The target is the stress responsive A/B barrel domain from Paracoccus.

Target sequence: MLRHIVMFNLKDGVARDDPRVDKAVRMIAALPDQIDSVVEAELGWDTSRKPHSLDYATLWKFHDAEGLARYSAHPAHLAVLEATRDIFDAKIADYLLTE

Starting minibinder sequence: MSEAVRELMASLNEEELAKFKSYTPEQQEIIGTIWYMAVNGAAVKDVARVLDNASKDDKKAVYDFFAQFQ

All structures and binding effects here are model predictions, so experiments might show something different.

## Round 1: V39L

The binder's Val39 sits in its third helix, against the target's Glu82. Is V39L a good idea or a bad one? A bad one, as predicted binding drops. Leucine is only one carbon larger, yet no reliable bound structure emerges, perhaps because its longer reach crowds the target's helix. The starting design remains the baseline, which changes only when a swap improves on it.

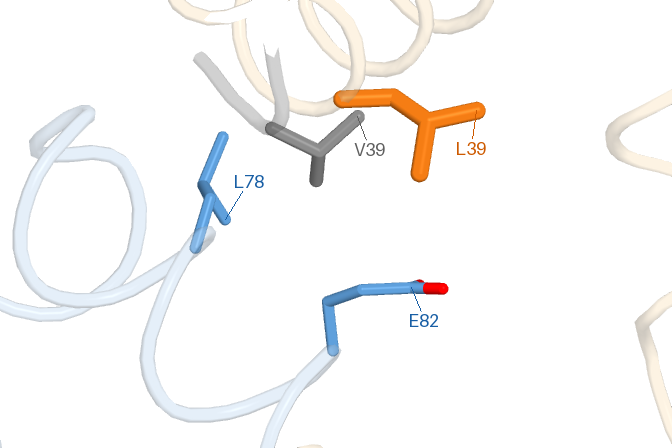
V39L near the target's Leu78 and Glu82, with the old side chain gray, the new one orange and target residues blue. Dashes in these pictures mark polar contacts in a single prediction; the text follows the consensus of the predictions, so the two can differ.

## Round 2: F66I

Phe66, in the binder's fifth helix, lies against the target's Ser72, Ala73 and Leu78. What's the verdict on F66I? Unfavorable, with far weaker predicted binding and an uncertain placement. A short, branched side chain probably cannot cover the surface that the flat ring does.

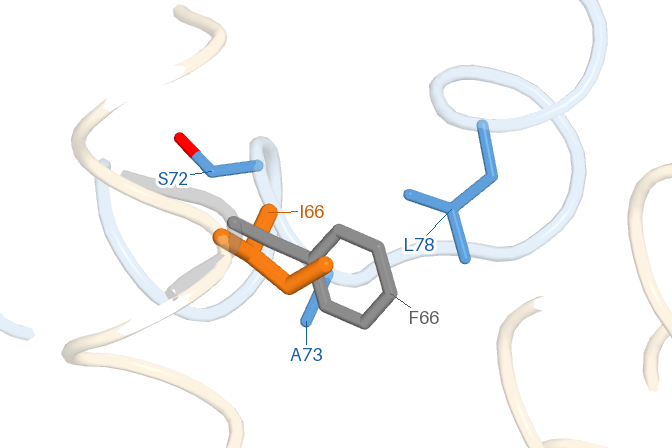
F66I with the target's Ser72, Ala73 and Leu78.

## Round 3: A67Q

Next door, the binder's Ala67 just grazes the target's Ser72. Would passing over A67Q mean missing a better binder? No, it is predicted to bind about the same, so alanine stays. Glutamine reaches the target's Ala69 while the binder's Gln70 loses touch with the target's Ala90, and the two changes may cancel.

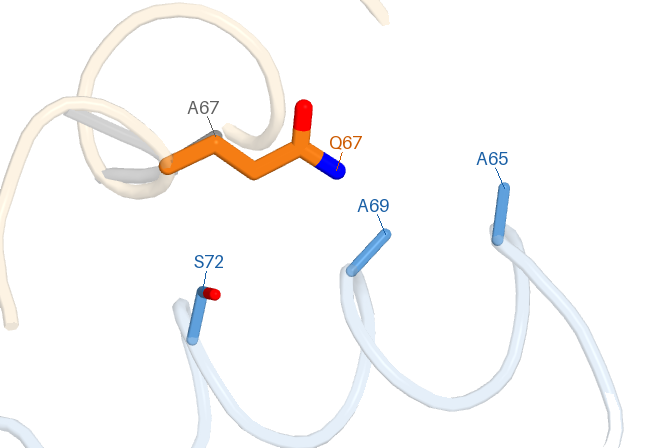
A67Q with the target's Ala65, Ala69 and Ser72.

## Round 4: Q70L

The binder's last residue, Gln70, nestles among the target's Val6, Phe8, Leu81 and Ala90. It also hydrogen-bonds to the target's Thr84 and makes a backbone hydrogen bond with His77. Is Q70L expected to raise or lower affinity? It is expected to lower it, and the binding arrangement becomes unclear. Leucine might seem suited to such greasy neighbors, but its side chain cannot hydrogen-bond, which is a likely cost.

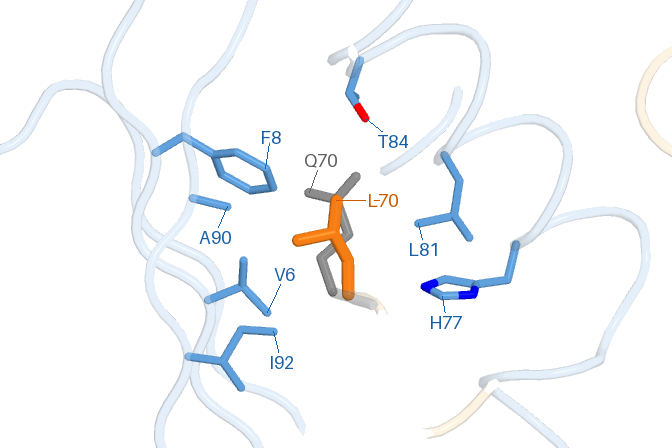
Q70L among the target's Val6, Phe8, His77, Leu81 and Thr84.

## Round 5: F66Y

F66Y adds a hydroxyl to the binder ring that covers the target's Ser72, Ala73 and Leu78. Good idea or bad? Neither, really: predicted binding holds steady, and phenylalanine stays. Tyrosine keeps the same partners, and the binder's Ile34 now meets the target's Leu78. The ring seems to do the work, with no hydrogen bond to the target gained.

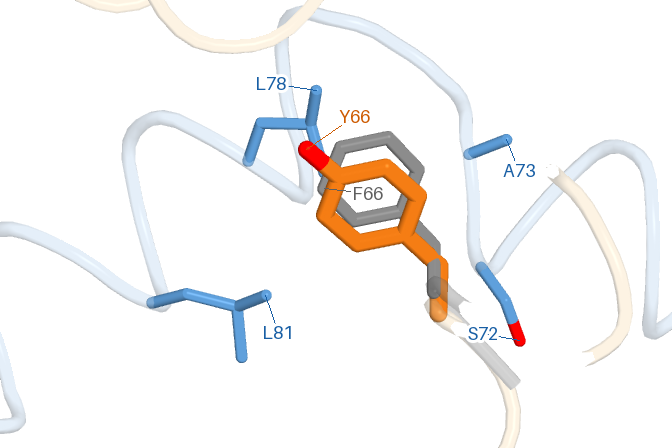
F66Y with the target's Ser72, Ala73, Leu78 and Leu81.

## Round 6: F69W

In the binder's tail, Phe69 rests on the target's Leu81. How does F69W fare? Poorly, with much weaker computed binding and no convincing complex. The double ring may be too bulky here, and could disturb the neighboring tail residue.

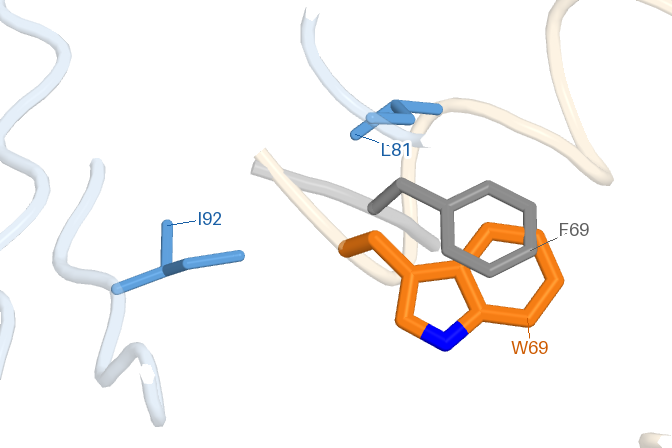
F69W with the target's Leu81 and Ile92.

## Round 7: Y63W

Tyr63, in the binder's fifth helix, covers the target's Ala69 and Ala73. Would skipping Y63W cost us a better binder? No, predicted binding declines, and the model cannot settle how the proteins meet. The two alanines offer a shallow surface that may fit a single ring better than a double one.

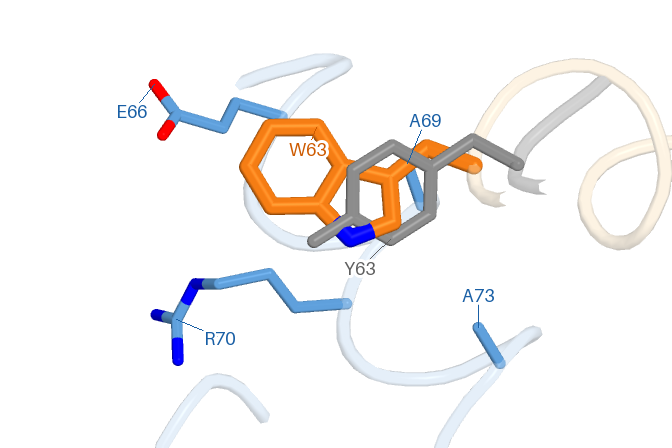
Y63W with the target's Ala69, Arg70 and Ala73.

## Round 8: Q70Y

The binder's Gln70 still occupies the pocket lined by the target's Val6, Phe8, Leu81 and Ala90, bonded to His77 and Thr84. Should Q70Y enhance or reduce affinity? It is expected to enhance it greatly, and this design becomes the baseline. Tyrosine keeps those contacts and both hydrogen bonds, and adds packing against the target's Thr84 and Ile92. Its ring likely fills the hydrophobic space while its hydroxyl satisfies the threonine.

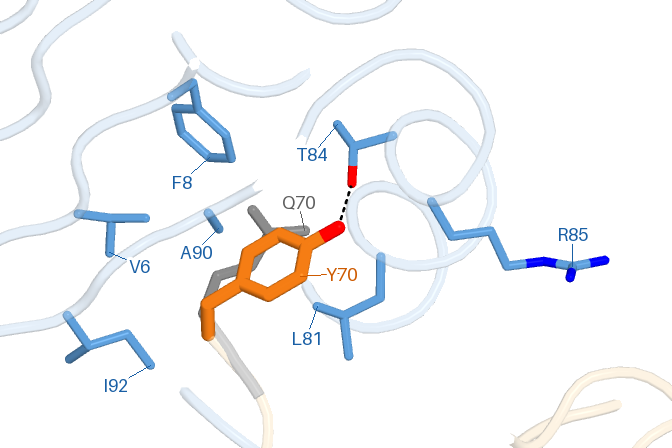
Q70Y among the target's Val6, Phe8, Leu81, Thr84, Ala90 and Ile92.

## Round 9: V44A

Val44, in the binder's fourth helix, contacts the target's His74 and Pro75. Is trimming it with V44A a good idea? It makes little difference to predicted binding, so valine stays. Alanine only brushes the same residues, suggesting that this contact contributes little.

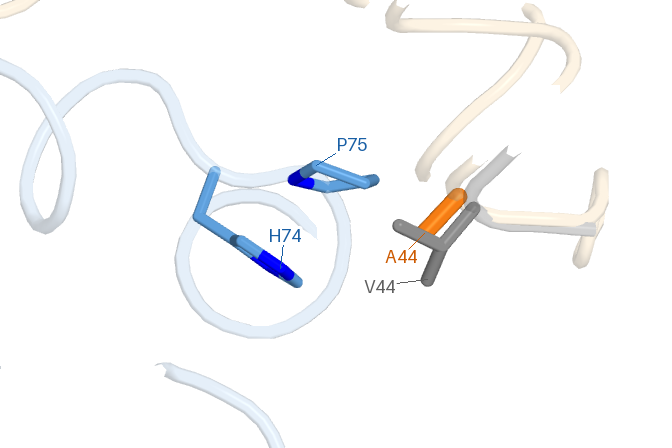
V44A with the target's His74 and Pro75.

## Round 10: Y70W

The binder's Tyr70 spans the target's pocket from Val6 and Phe8 to Leu81 and Ile92, with hydrogen bonds to His77 and Thr84. What's the verdict on Y70W? Strongly unfavorable for predicted binding. Tryptophan touches more of the target, adding Ile28 and Val80, but loses the hydrogen bond to Thr84. Extra contact apparently cannot make up for that loss or for a tighter squeeze.

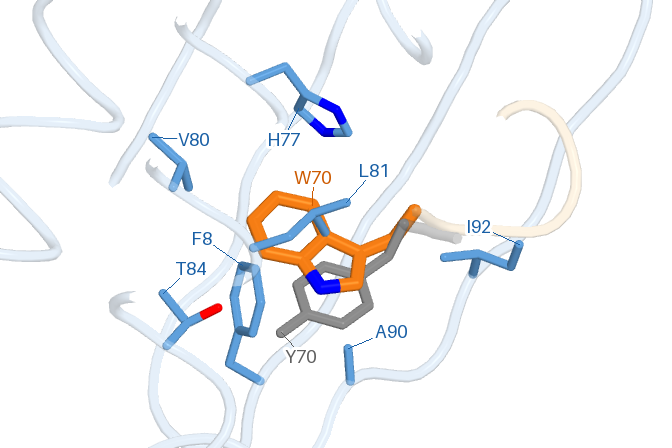
Y70W among the target's Phe8, His77, Val80, Leu81 and Thr84.

## Round 11: Y70H

Y70H replaces that same binder tyrosine, which lies against the target's Phe8 and bonds to Thr84, with a smaller polar ring. Would leaving it out mean missing a better binder? No, computed binding falls sharply, and the docking is doubtful. Histidine may be too short and too polar to both fill the pocket and reach the threonine.

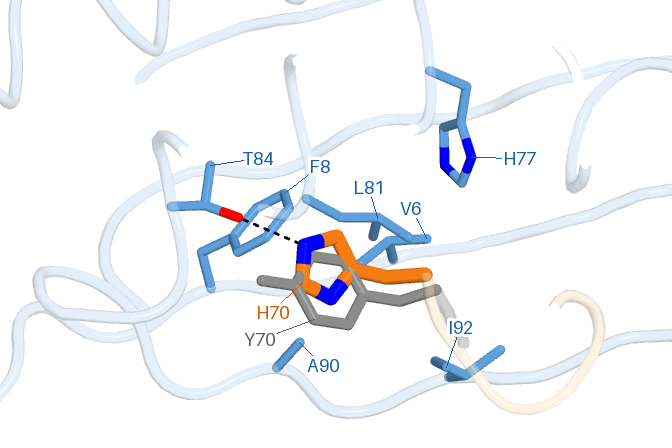
Y70H among the target's Val6, Phe8, Leu81 and Thr84.

## Round 12: W35H

Trp35, in the binder's third helix, makes only glancing contact with the target's Leu78 and Glu82. Is W35H expected to strengthen or weaken binding? It is expected to weaken it greatly. Histidine gains a hydrogen bond to the target's Glu82, while the binder's Ala38 slips off the target's Pro75. These small changes hardly explain the loss, so tryptophan may be supporting the binder's own fold.

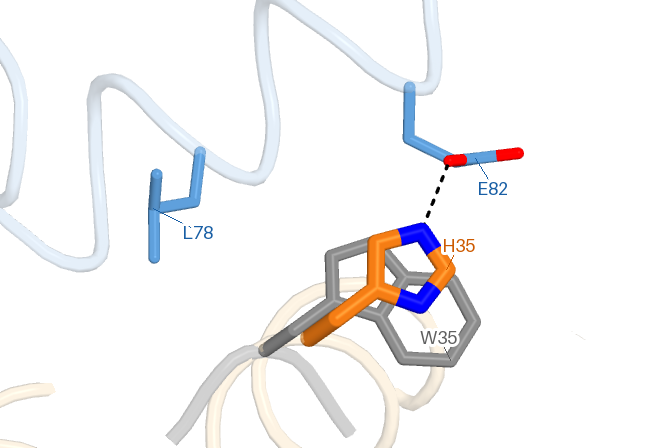
W35H with the target's Leu78 and Glu82.

## Round 13: F66Y

With Tyr70 in the baseline, the binder's Phe66 touches the target's Ala73 and Leu78. Is F66Y a good idea or a bad one in this setting? A bad one, since predicted affinity drops. The partners are unchanged, so the contacts give no explanation. A swap that is neutral in one design need not be neutral in another.

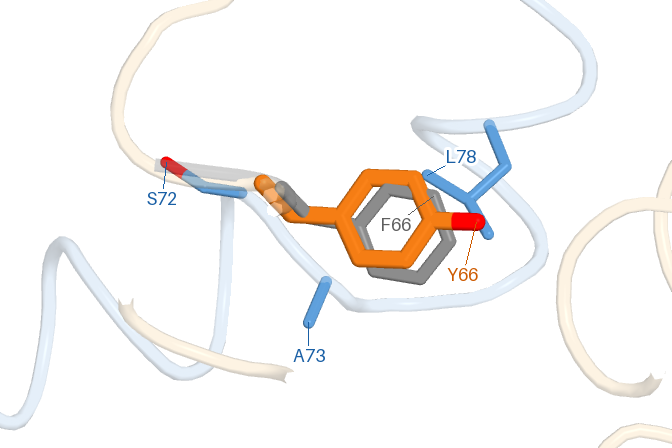
F66Y with the target's Ser72, Ala73 and Leu78.

## Round 14: Y63I

The binder's Tyr63 still lies across the target's Ala69 and Ala73. How should we judge Y63I? Unfavorably, with far weaker modelled binding. Isoleucine holds on to Ala69 but loses Ala73. Taken with the tryptophan result, this suggests that a single ring is the size that fits.

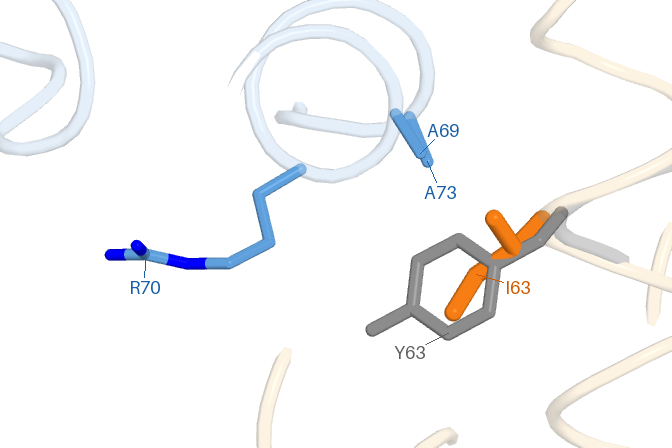
Y63I with the target's Ala69, Arg70 and Ala73.

## Round 15: Y70R

Y70R puts a long, charged side chain where the binder's tyrosine meets the target's Val6, Phe8 and Thr84. Would we miss a better binder by dropping it? No, predicted binding declines steeply, with no dependable bound arrangement. Arginine can donate hydrogen bonds, but burying its charge among hydrophobic residues is probably costly.

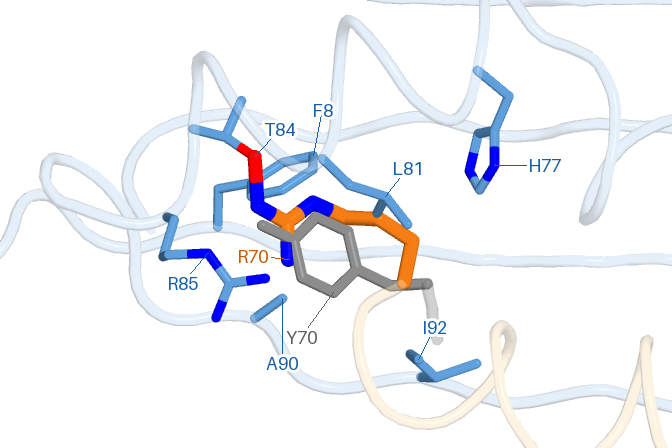
Y70R among the target's Phe8, Leu81, Thr84 and Arg85.

## Round 16: A67Y

The binder's Ala67 has only faint contact with the target's Ser72. Is A67Y expected to raise or lower affinity? It is expected to raise it, and the swap joins the baseline. The ring settles against the target's Leu68 and Ala69. The binder's Tyr63 also gains the target's Arg70, while the binder's Tyr70 loses the target's Ile92. A broad ring probably covers hydrophobic surface that alanine and glutamine leave exposed.

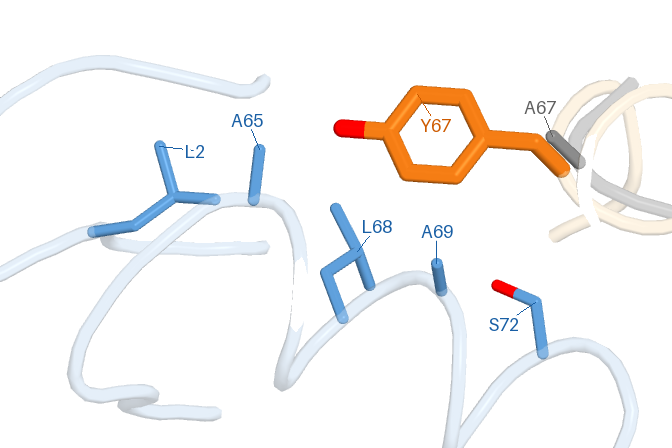
A67Y with the target's Leu2, Ala65, Leu68, Ala69 and Ser72.

## Round 17: Y70M

The binder's Tyr70 now contacts the target's Val6, Phe8, Leu81, Thr84 and Ala90, and retains both hydrogen bonds. Is Y70M a good idea or a bad one? A bad one: predicted binding drops heavily, and the binder's position is uncertain. Flexible methionine offers neither a rigid ring nor a hydroxyl, so hydrophobicity alone seems insufficient.

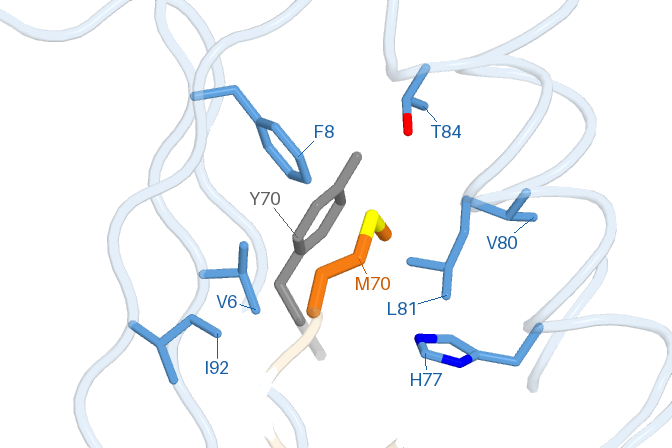
Y70M among the target's Val6, Phe8, Leu81 and Thr84.

## What this target wants

The best design carries Q70Y and A67Y. It has a confidently modelled interface and is predicted to bind far better than the start.

Final sequence: MSEAVRELMASLNEEELAKFKSYTPEQQEIIGTIWYMAVNGAAVKDVARVLDNASKDDKKAVYDFFYQFY

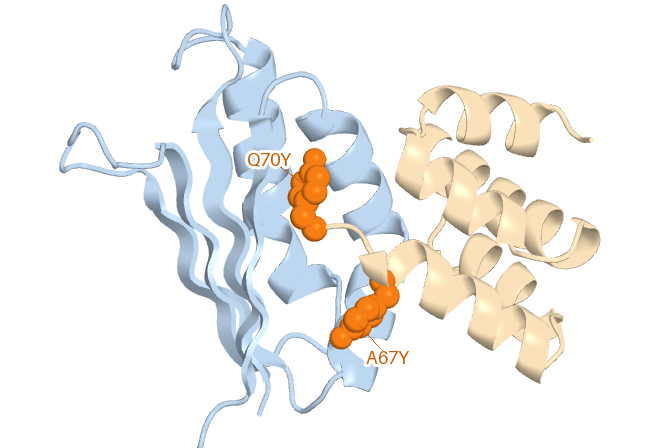
The final complex, with the target pale blue, the binder pale orange and the changed side chains as orange spheres.

Above all, the predictions favor tyrosine at binder position 70, where it combines a ring for the target's hydrophobic pocket with a hydrogen bond to Thr84. Along the binder's fifth helix and tail they favor single aromatic rings: Tyr63 over the target's Ala69 and Ala73, Phe66 over Ala73 and Leu78, Tyr67 over Leu68 and Ala69, and Phe69 over Leu81.

They also favor keeping the binder's Val39 and Trp35, although the tryptophan hardly touches the target, while position 44 tolerates alanine. The binder's Ala38 and Val47 contact the target's Pro75 but are untested.

The predictions argue against tryptophan at binder positions 63, 69 and 70, isoleucine at 63 and 66, and a hydroxyl on Phe66 once Tyr70 is present. At position 70, none of the purely greasy, charged or differently sized alternatives is predicted to match tyrosine.